Designing a nanobody against an arsenite-transporting ATPase

An isoleucine on a helix of the target offers a branched, greasy side chain to an approaching binder. Around it lie alanines, glycines and a few polar residues, mostly on short helices. The target is an arsenite-transporting ATPase from Nocardioidaceae, possibly just one domain of it, and the binder is a 119-residue nanobody.

Target sequence: MVSIRVFEPALCCNTGVCGEDVDQALVSFSADLEFLISQGVDISRHNLANDTAAFIQNPVVANFIGAVGSEGLPLVLVDNVAVLTGRYPTREMLVRYAGLASAGAKTLPLATVPSQGCCGGPSSSCC

Starting nanobody: QVQLVESGGGLVQAGGSLRLSCAASGITGSIYMWGWYRQAPGKERELVAGIFSNPTLIYYADSVKGRFTISRDNAKNTVYLQMNSLKPEDTAVYYCAAGFQLPPPQYYWGQGTQVTVSS

Structure prediction before any mutation:
């Protein structure tokens, strides 16, 4: 199961109380998150204001904040790899990250495996 | 060559207090986060308290909430951990960590200071 983690800036929007200045992308993301959870996807959101430990303890997140500041959030990690920064993911992006659109793929190598053998042998150059 | 140096550890009886300090030297950038971690023998290292700088946010682990207080002195590039009402289960090596906005950003660790709480 792929893990999706969305690290959000310190806004009041994860409580649903943000006044009239609600970002449309945030509203859409919240609905899409609930949909993906209903589909059994391992997805969670982490707001800097009320889940600060998650930001401090994850080196990928901490280094991202060190490089670009908290203004660079949201940050989306898929299996702890940064795949999107600076905006909330769309439903299509989330479905793709979760692998729902590619349910038929099961054992294919990653696209970046020119350095990894596709065979089990230690000296095999077929990969 | 950033260095983090912890001090203030030692032996104390249960119910007692200690104040840990961690001073950063060799600084060329801003410190955007501080953390105090601890690791007891045979246990995984855990974050017990942290400060995030922009925006300013403070975290405490449930096991220390109400007993430990993290604070900082930006002029001295120093973080403190005031530990009150110490219990034997607080016995550990305490490490400070800091994140710096240097190109490239780095997360640095201190050498650790032993805290031992006797019953």
């Amino acid at each position: 199961m792929v893990s999706i983690r969305v690290f959000e800036p310190a806004l009041c929007c994860n409580t649903g109380v943000c006044g009239e200045d609600v970002d449309q992308a945030l509203v859409s993301f919240s609905a899409d998150l609930e949909f993906l959870i209903s589909q059994g996807v391992d997805i969670s959101r982490h707001n800097l204001a009320n889940d600060t430990a998650a930001f401090i303890q994850n080196p990928v997140v901490a280094n991202f904040i060190g490089a670009v500041g908290s203004e660079g959030l949201p940050l989306v990690l898929v299996d702890n790899v940064a795949v999107l920064t600076g905006r909330y993911p769309t439903r299509e992006m989330l479905v793709r990250y979760a692998g729902l659109a590619s349910a038929g793929a099961k054992t294919l190598p990653l696209a970046t495996v020119p350095s990894q053998g596709c065979c089990g042998g230690p000296s095999s150059s077929c990969c | 060559q950033v260095q983090l140096v912890e001090s203030g550890g030692g032996l104390v009886q249960a119910g007692g207090s200690l104040r840990l300090s961690c001073a950063a030297s060799g600084i060329t950038g801003s410190i955007y986060m501080w953390g105090w971690y601890r690791q007891a023998p045979g246990k995984e290292r855990e974050l017990v308290a942290g400060i995030f700088s922009n925006p300013t946010l403070i975290y405490y682990a449930d096991s220390v909430k109400g007993r430990f207080t993290i604070s900082r002195d930006n002029a001295k590039n120093t973080v403190y951990l005031q530990m009150n009402s110490l219990k034997p289960e607080d016995t550990a090596v305490y490490y400070c960590a800091a994140g710096f906005q240097l190109p490239p950003p780095q997360y640095y660790w201190g050498q650790g200071t032993q805290v031992t709480v006797s019953s």

Every structure here, and every gain, loss or tie, is a computational estimate rather than a measurement. Residues are numbered sequentially along each chain, not by an antibody scheme.

That isoleucine is the target's Ile56, initially touched by the binder's Met33 in CDR1 and Leu47 in the framework. The binder's CDR2 loop lies against the target's Leu48, Thr52 and Ile65, while CDR3 reaches the target's Gly66 and Ala67. Each candidate mutates the baseline, meaning the best nanobody so far, and is judged against it.

1. Is Tyr59→Ile predicted to give a stronger binder, a weaker one or no change? A weaker one. The CDR2 tyrosine rests on the target's Ala53, and with isoleucine the model cannot place the binder reliably. A flat ring may cover this small residue better than a short, branched chain does. The baseline stays.

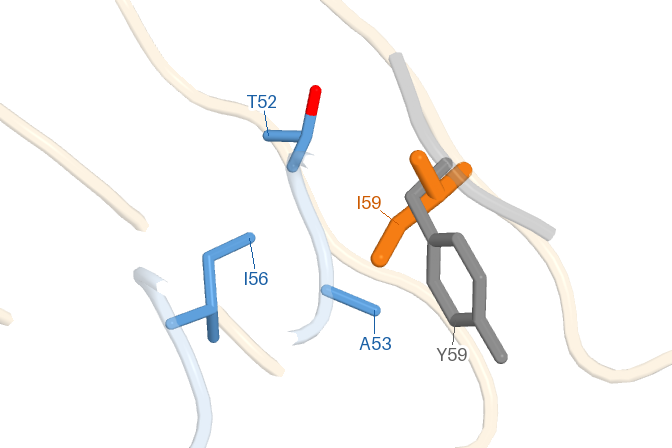
Tyr59→Ile beside the target's Thr52, Ala53 and Ile56, with the old side chain gray, the new one orange and target residues blue. The close-ups each come from a single predicted structure, whose polar contacts are dashed; the text goes by what most predictions agree on, which may be fewer bonds.

2. Will the target be bound less tightly after Tyr107→Phe? Yes, far less tightly, by prediction. This CDR3 tyrosine only grazes the target's Ile56 and Asn63, yet removing its hydroxyl leaves the docking uncertain. Such faint contacts do not explain the loss. Tyrosine stays.

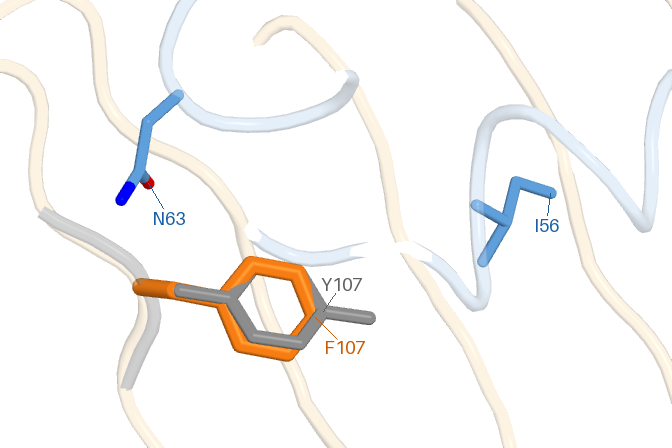
Tyr107→Phe, laid onto the earlier design's pose, near the target's Ile56 and Asn63.

3. What is your best estimate: does Pro55→Ile strengthen, weaken or preserve binding? It strengthens it, by this estimate. The CDR2 proline lies against the target's Ala10 and Leu48, whereas isoleucine meets the target's Ile65 as the whole binder shifts. The binder's Phe52 gains the target's Ile56 and Ala62. The binder's Tyr32 gains the target's Asn63 but loses Ile65 and a hydrogen bond to the Ala62 backbone, and the binder's Met33 also leaves that alanine. Better hydrophobic pairing plausibly outweighs these losses. This becomes the baseline.

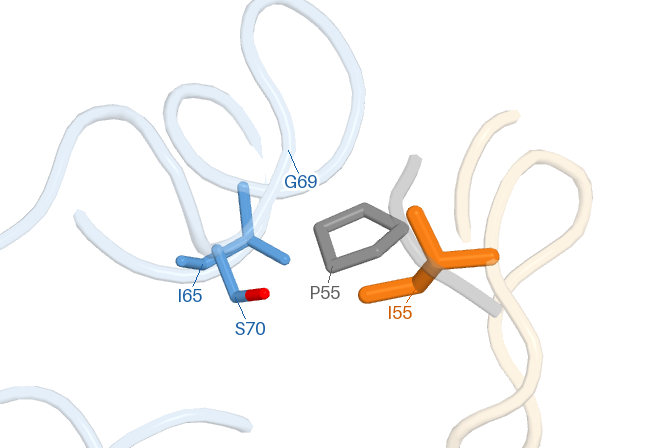
Pro55→Ile, with the old binder laid onto the new pose, beside the target's Ile65, Gly69 and Ser70.

4. Can Gly50→Pro be regarded as beneficial for engaging the target? No, it is predicted to be highly detrimental. The CDR2 glycine just brushes the target's Ile56, and the proline variant finds no dependable placement. Proline restricts the backbone and removes an amide hydrogen, so it may distort the strand leading into the loop. Glycine remains.

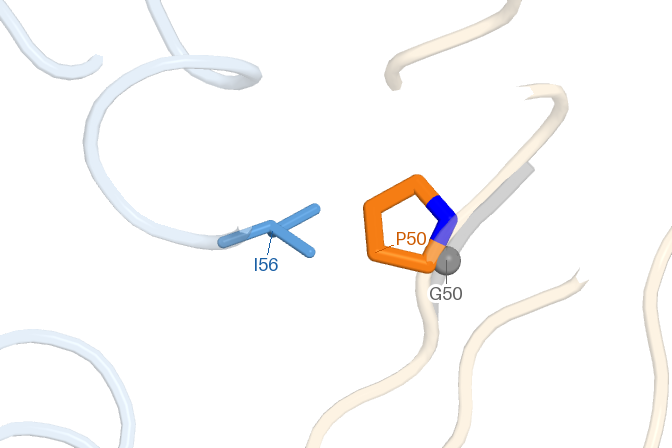
Gly50→Pro, laid onto the earlier design's pose, next to the target's Ile56.

5. Would you keep Phe52→Leu or drop it? Keep it, since predicted binding improves. Leucine retains this CDR2 position's contacts with the target's Ile56 and Ala62 and gives up Ile65, while the binder's Ile55 now also reaches the target's Gly69. A smaller hydrophobic side chain may let the loop settle more comfortably. The baseline now carries Ile55 and Leu52.

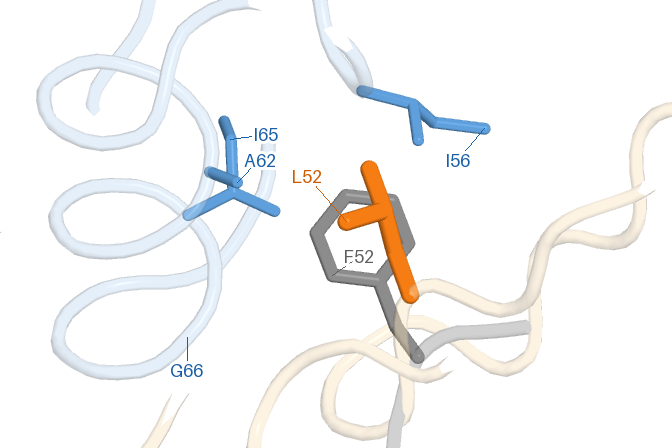
Phe52→Leu among the target's Ile56, Ala62, Ile65 and Gly66.

6. Is Gln101→Pro expected to enhance or reduce affinity? Neither, in the model. In the current baseline this CDR3 glutamine hydrogen-bonds to the backbone of the target's Asn63, which proline scarcely touches. The bond apparently adds little, perhaps because water can replace it. The baseline is unchanged.

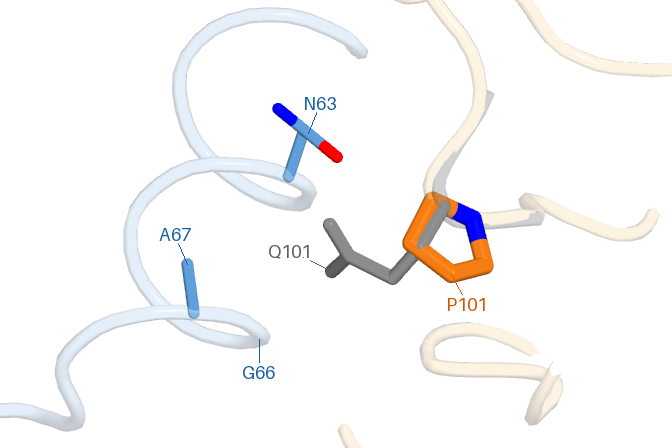
Gln101→Pro near the target's Asn63, Gly66 and Ala67.

7. Where does Leu52→Phe/Ile55→Trp belong: stronger, weaker or unchanged? Much weaker, as computed. Phenylalanine regains the target's Ile65, and tryptophan adds the target's Ser70 to Ile65 and Gly69. Between them, however, the binder's Asn54 loses its hydrogen bond to the target's Ile65 backbone and its contact with Gly66. Two bulky rings may lever the loop away, though tryptophan's own share is unknown. Both are discarded.

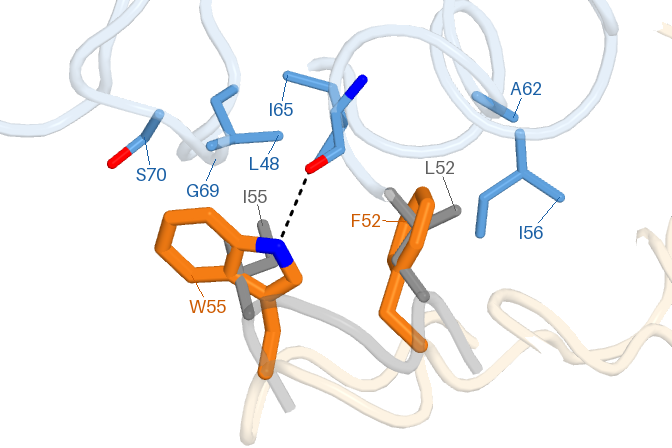
Ile55→Trp/Leu52→Phe with the target's Leu48, Ile56, Ala62, Ile65, Gly69 and Ser70.

8. On the present baseline, does Tyr107→Phe loosen the hold on the target? Yes, a looser hold is predicted. The tyrosine now hydrogen-bonds to the backbone of the target's Ile56 and lies against Ile56, Pro59 and Ala62. Phenylalanine keeps the last two and touches the target's Gln57, but loses Ile56 and the bond. The hydroxyl probably anchors the ring, and it is retained.

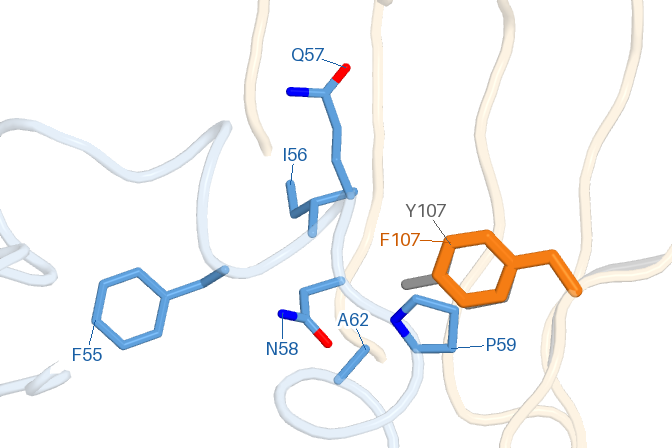
Tyr107→Phe beside the target's Phe55, Ile56, Gln57, Asn58, Pro59 and Ala62.

9. Would you estimate that Tyr32→Leu/Tyr59→Val strengthens, weakens or preserves binding? It weakens it greatly, by this estimate. In CDR1, leucine keeps the target's Gly66 but loses Ala62 and Asn63. In CDR2, valine keeps the target's Thr52 and Ile56 but loses Ala53, and the binder's Ile55 slips off the target's Gly69. The shorter side chains seem to cover too little surface, though neither can be blamed alone. Both tyrosines stay.

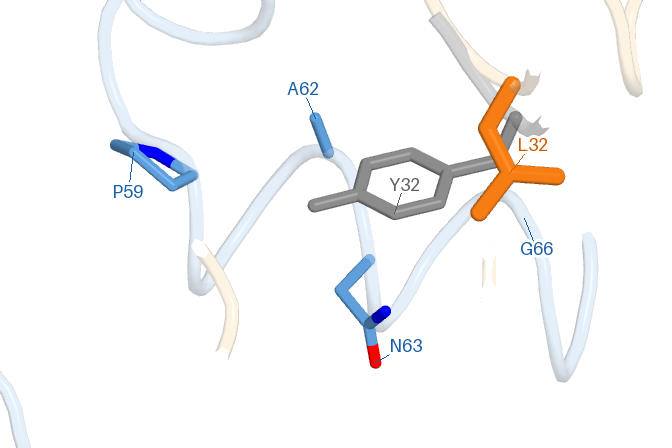
Tyr32→Leu facing the target's Pro59, Ala62, Asn63 and Gly66.

10. Does Gln101→Glu/Pro105→Leu count as beneficial? No, the model finds it detrimental. Glutamate cannot donate a hydrogen bond as glutamine does, and it hardly reaches the target's Asn63. The CDR3 proline fits against the target's Pro59, Val60 and Asn63, of which leucine keeps only Asn63. The binder's Tyr32 and Tyr107 also lose the target's Gly66 and Ala62, respectively. Since candidate 6 tolerates losing the bond, the new charge or the missing proline is the likelier cause. The baseline stands.

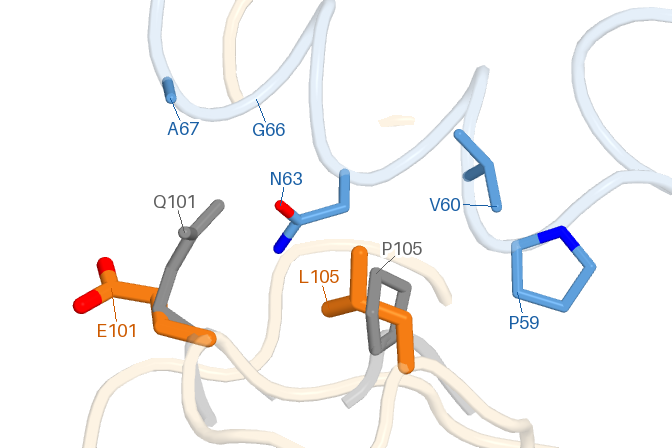
Pro105→Leu/Gln101→Glu along the target's Pro59, Val60, Asn63, Gly66 and Ala67.

11. Should Tyr32→Ala/Gln101→Pro be kept or dropped? Either would do, as predicted binding hardly shifts. Alanine only skims the target's Ala62, Asn63 and Gly66, and proline trades the hydrogen bond for contact with the target's Gly66 and Ala67. The binder's Met33 regains the target's Ala62, and the backbone of the binder's Phe100 bonds to the target's Asn63, which the binder's Pro105 leaves. Neighbors apparently compensate, so Tyr32 is dispensable in this setting. Neither mutation is carried forward.

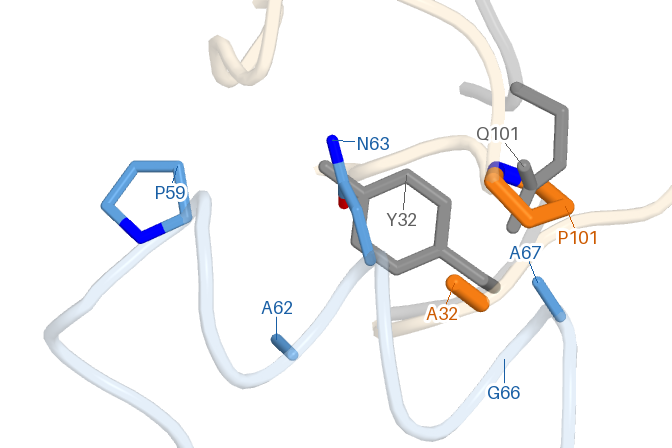
Gln101→Pro/Tyr32→Ala near the target's Pro59, Ala62, Asn63, Gly66 and Ala67.

12. Should we expect Leu52→Ala/Tyr107→Arg to raise or lower affinity? It is expected to lower it sharply. Alanine makes no lasting contact where leucine meets the target's Ile56 and Ala62. Arginine bonds to the backbone of the target's Gln57 instead of Ile56, touching Gln57 and Pro59 but leaving Ile56 and Ala62. The binder's Asn54 also loses its hold on the target's Ile65 and Gly66. Uncovering the same hydrophobic patch from two sides probably explains the drop. The pair is set aside.

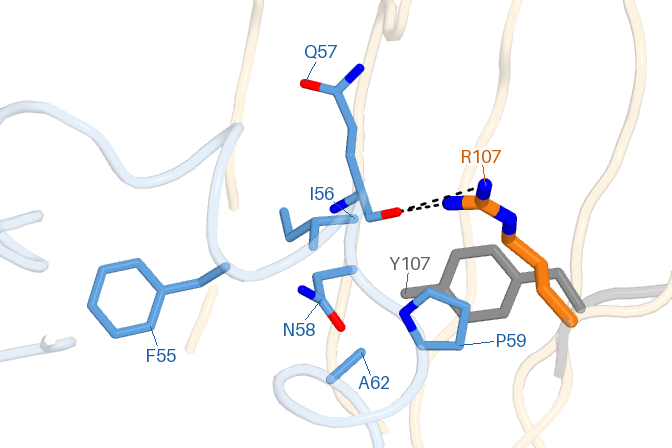
Tyr107→Arg beside the target's Phe55, Ile56, Gln57, Asn58, Pro59 and Ala62.

13. Into which bin does Gly29→Ser fall: stronger, weaker or no change? No change is predicted. Neither residue at this CDR1 position stays in touch with the target, so the added hydroxyl presumably has nothing to gain there. The baseline keeps glycine.

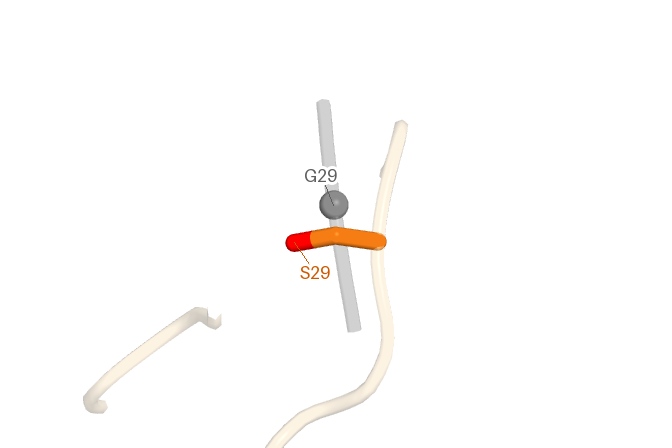
Gly29→Ser, with no target residue close enough to be drawn.

14. Will the target be held less tightly after Ser53→Val/Asn54→Arg? No, more tightly, according to the model. In CDR2, neither serine nor valine makes lasting contact. Asparagine bonds to the backbone of the target's Ile65 and Gly66, whereas arginine bonds to that of Gly66 and Ala67 and lies along Gly66, Val68 and Gly69. The binder's Tyr32 loses the target's Gly66. Arginine plausibly suits the free carbonyls at this helix end, but valine may help shape the loop, so the credit belongs to the pair. Both join the baseline.

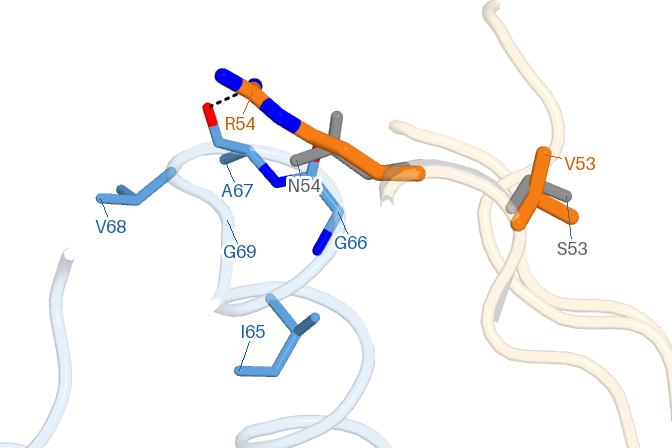
Asn54→Arg/Ser53→Val beside the target's Ile65, Gly66, Ala67, Val68 and Gly69.

15. By your best estimate, is binding strengthened, weakened or preserved by Tyr107→Lys? Weakened, by this calculation. Lysine bonds to the backbone of the target's Gln57 and touches Pro59, but abandons Ile56 and Ala62. New contacts from the binder's Met33 and Tyr37, to the target's Ala62 and Gln57 respectively, do not make up the difference. A flexible, charged chain seems a poor substitute for the anchored ring, so tyrosine stays.

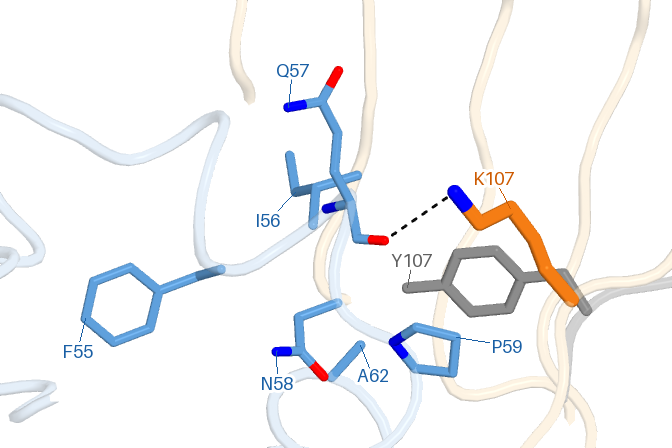
Tyr107→Lys beside the target's Phe55, Ile56, Gln57, Asn58, Pro59 and Ala62.

The best design overall is candidate 14, carrying Phe52→Leu/Ser53→Val/Asn54→Arg/Pro55→Ile, all in CDR2. It is predicted to bind far better than the starting nanobody, with a confidently modelled interface.

Final nanobody: QVQLVESGGGLVQAGGSLRLSCAASGITGSIYMWGWYRQAPGKERELVAGILVRITLIYYADSVKGRFTISRDNAKNTVYLQMNSLKPEDTAVYYCAAGFQLPPPQYYWGQGTQVTVSS

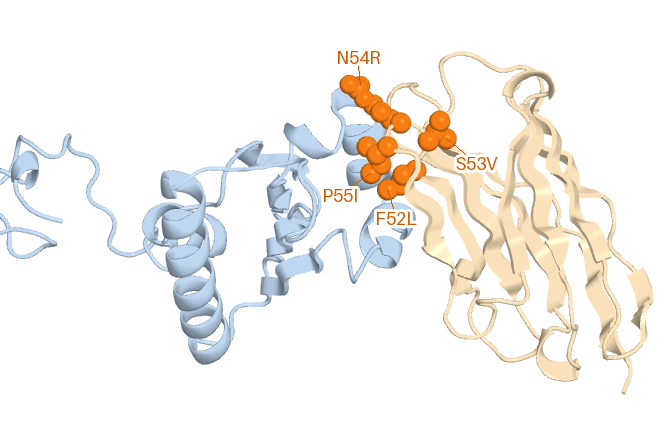
The whole final complex, with the target pale blue, the binder pale orange and the side chains that differ from the start as orange spheres.

So what does this target want? The predictions favor hydrophobic cover for its Ile56, supplied by the binder's Met33, Leu47, Leu52, Tyr59 and Tyr107. Binder position 107 does best with tyrosine, which combines a ring with a hydrogen bond to the target's backbone. Positions 52 and 55 suit medium aliphatic side chains, facing the target's Ala62 and Ile65 respectively. Arg54, accompanied by Val53, supplies hydrogen-bond donors to the helix end at the target's Gly66 and Ala67. The binder's Tyr59 and Pro105 look worth preserving, while positions 29, 32 and 101 tolerate some changes.

The predictions disfavor proline at binder position 50, large rings at both 52 and 55, short branched residues at 59, and phenylalanine or a long positive side chain at 107. Above all, they favor keeping the target's Ile56 and Ala62 covered while the neighboring backbone hydrogen bonds stay within reach.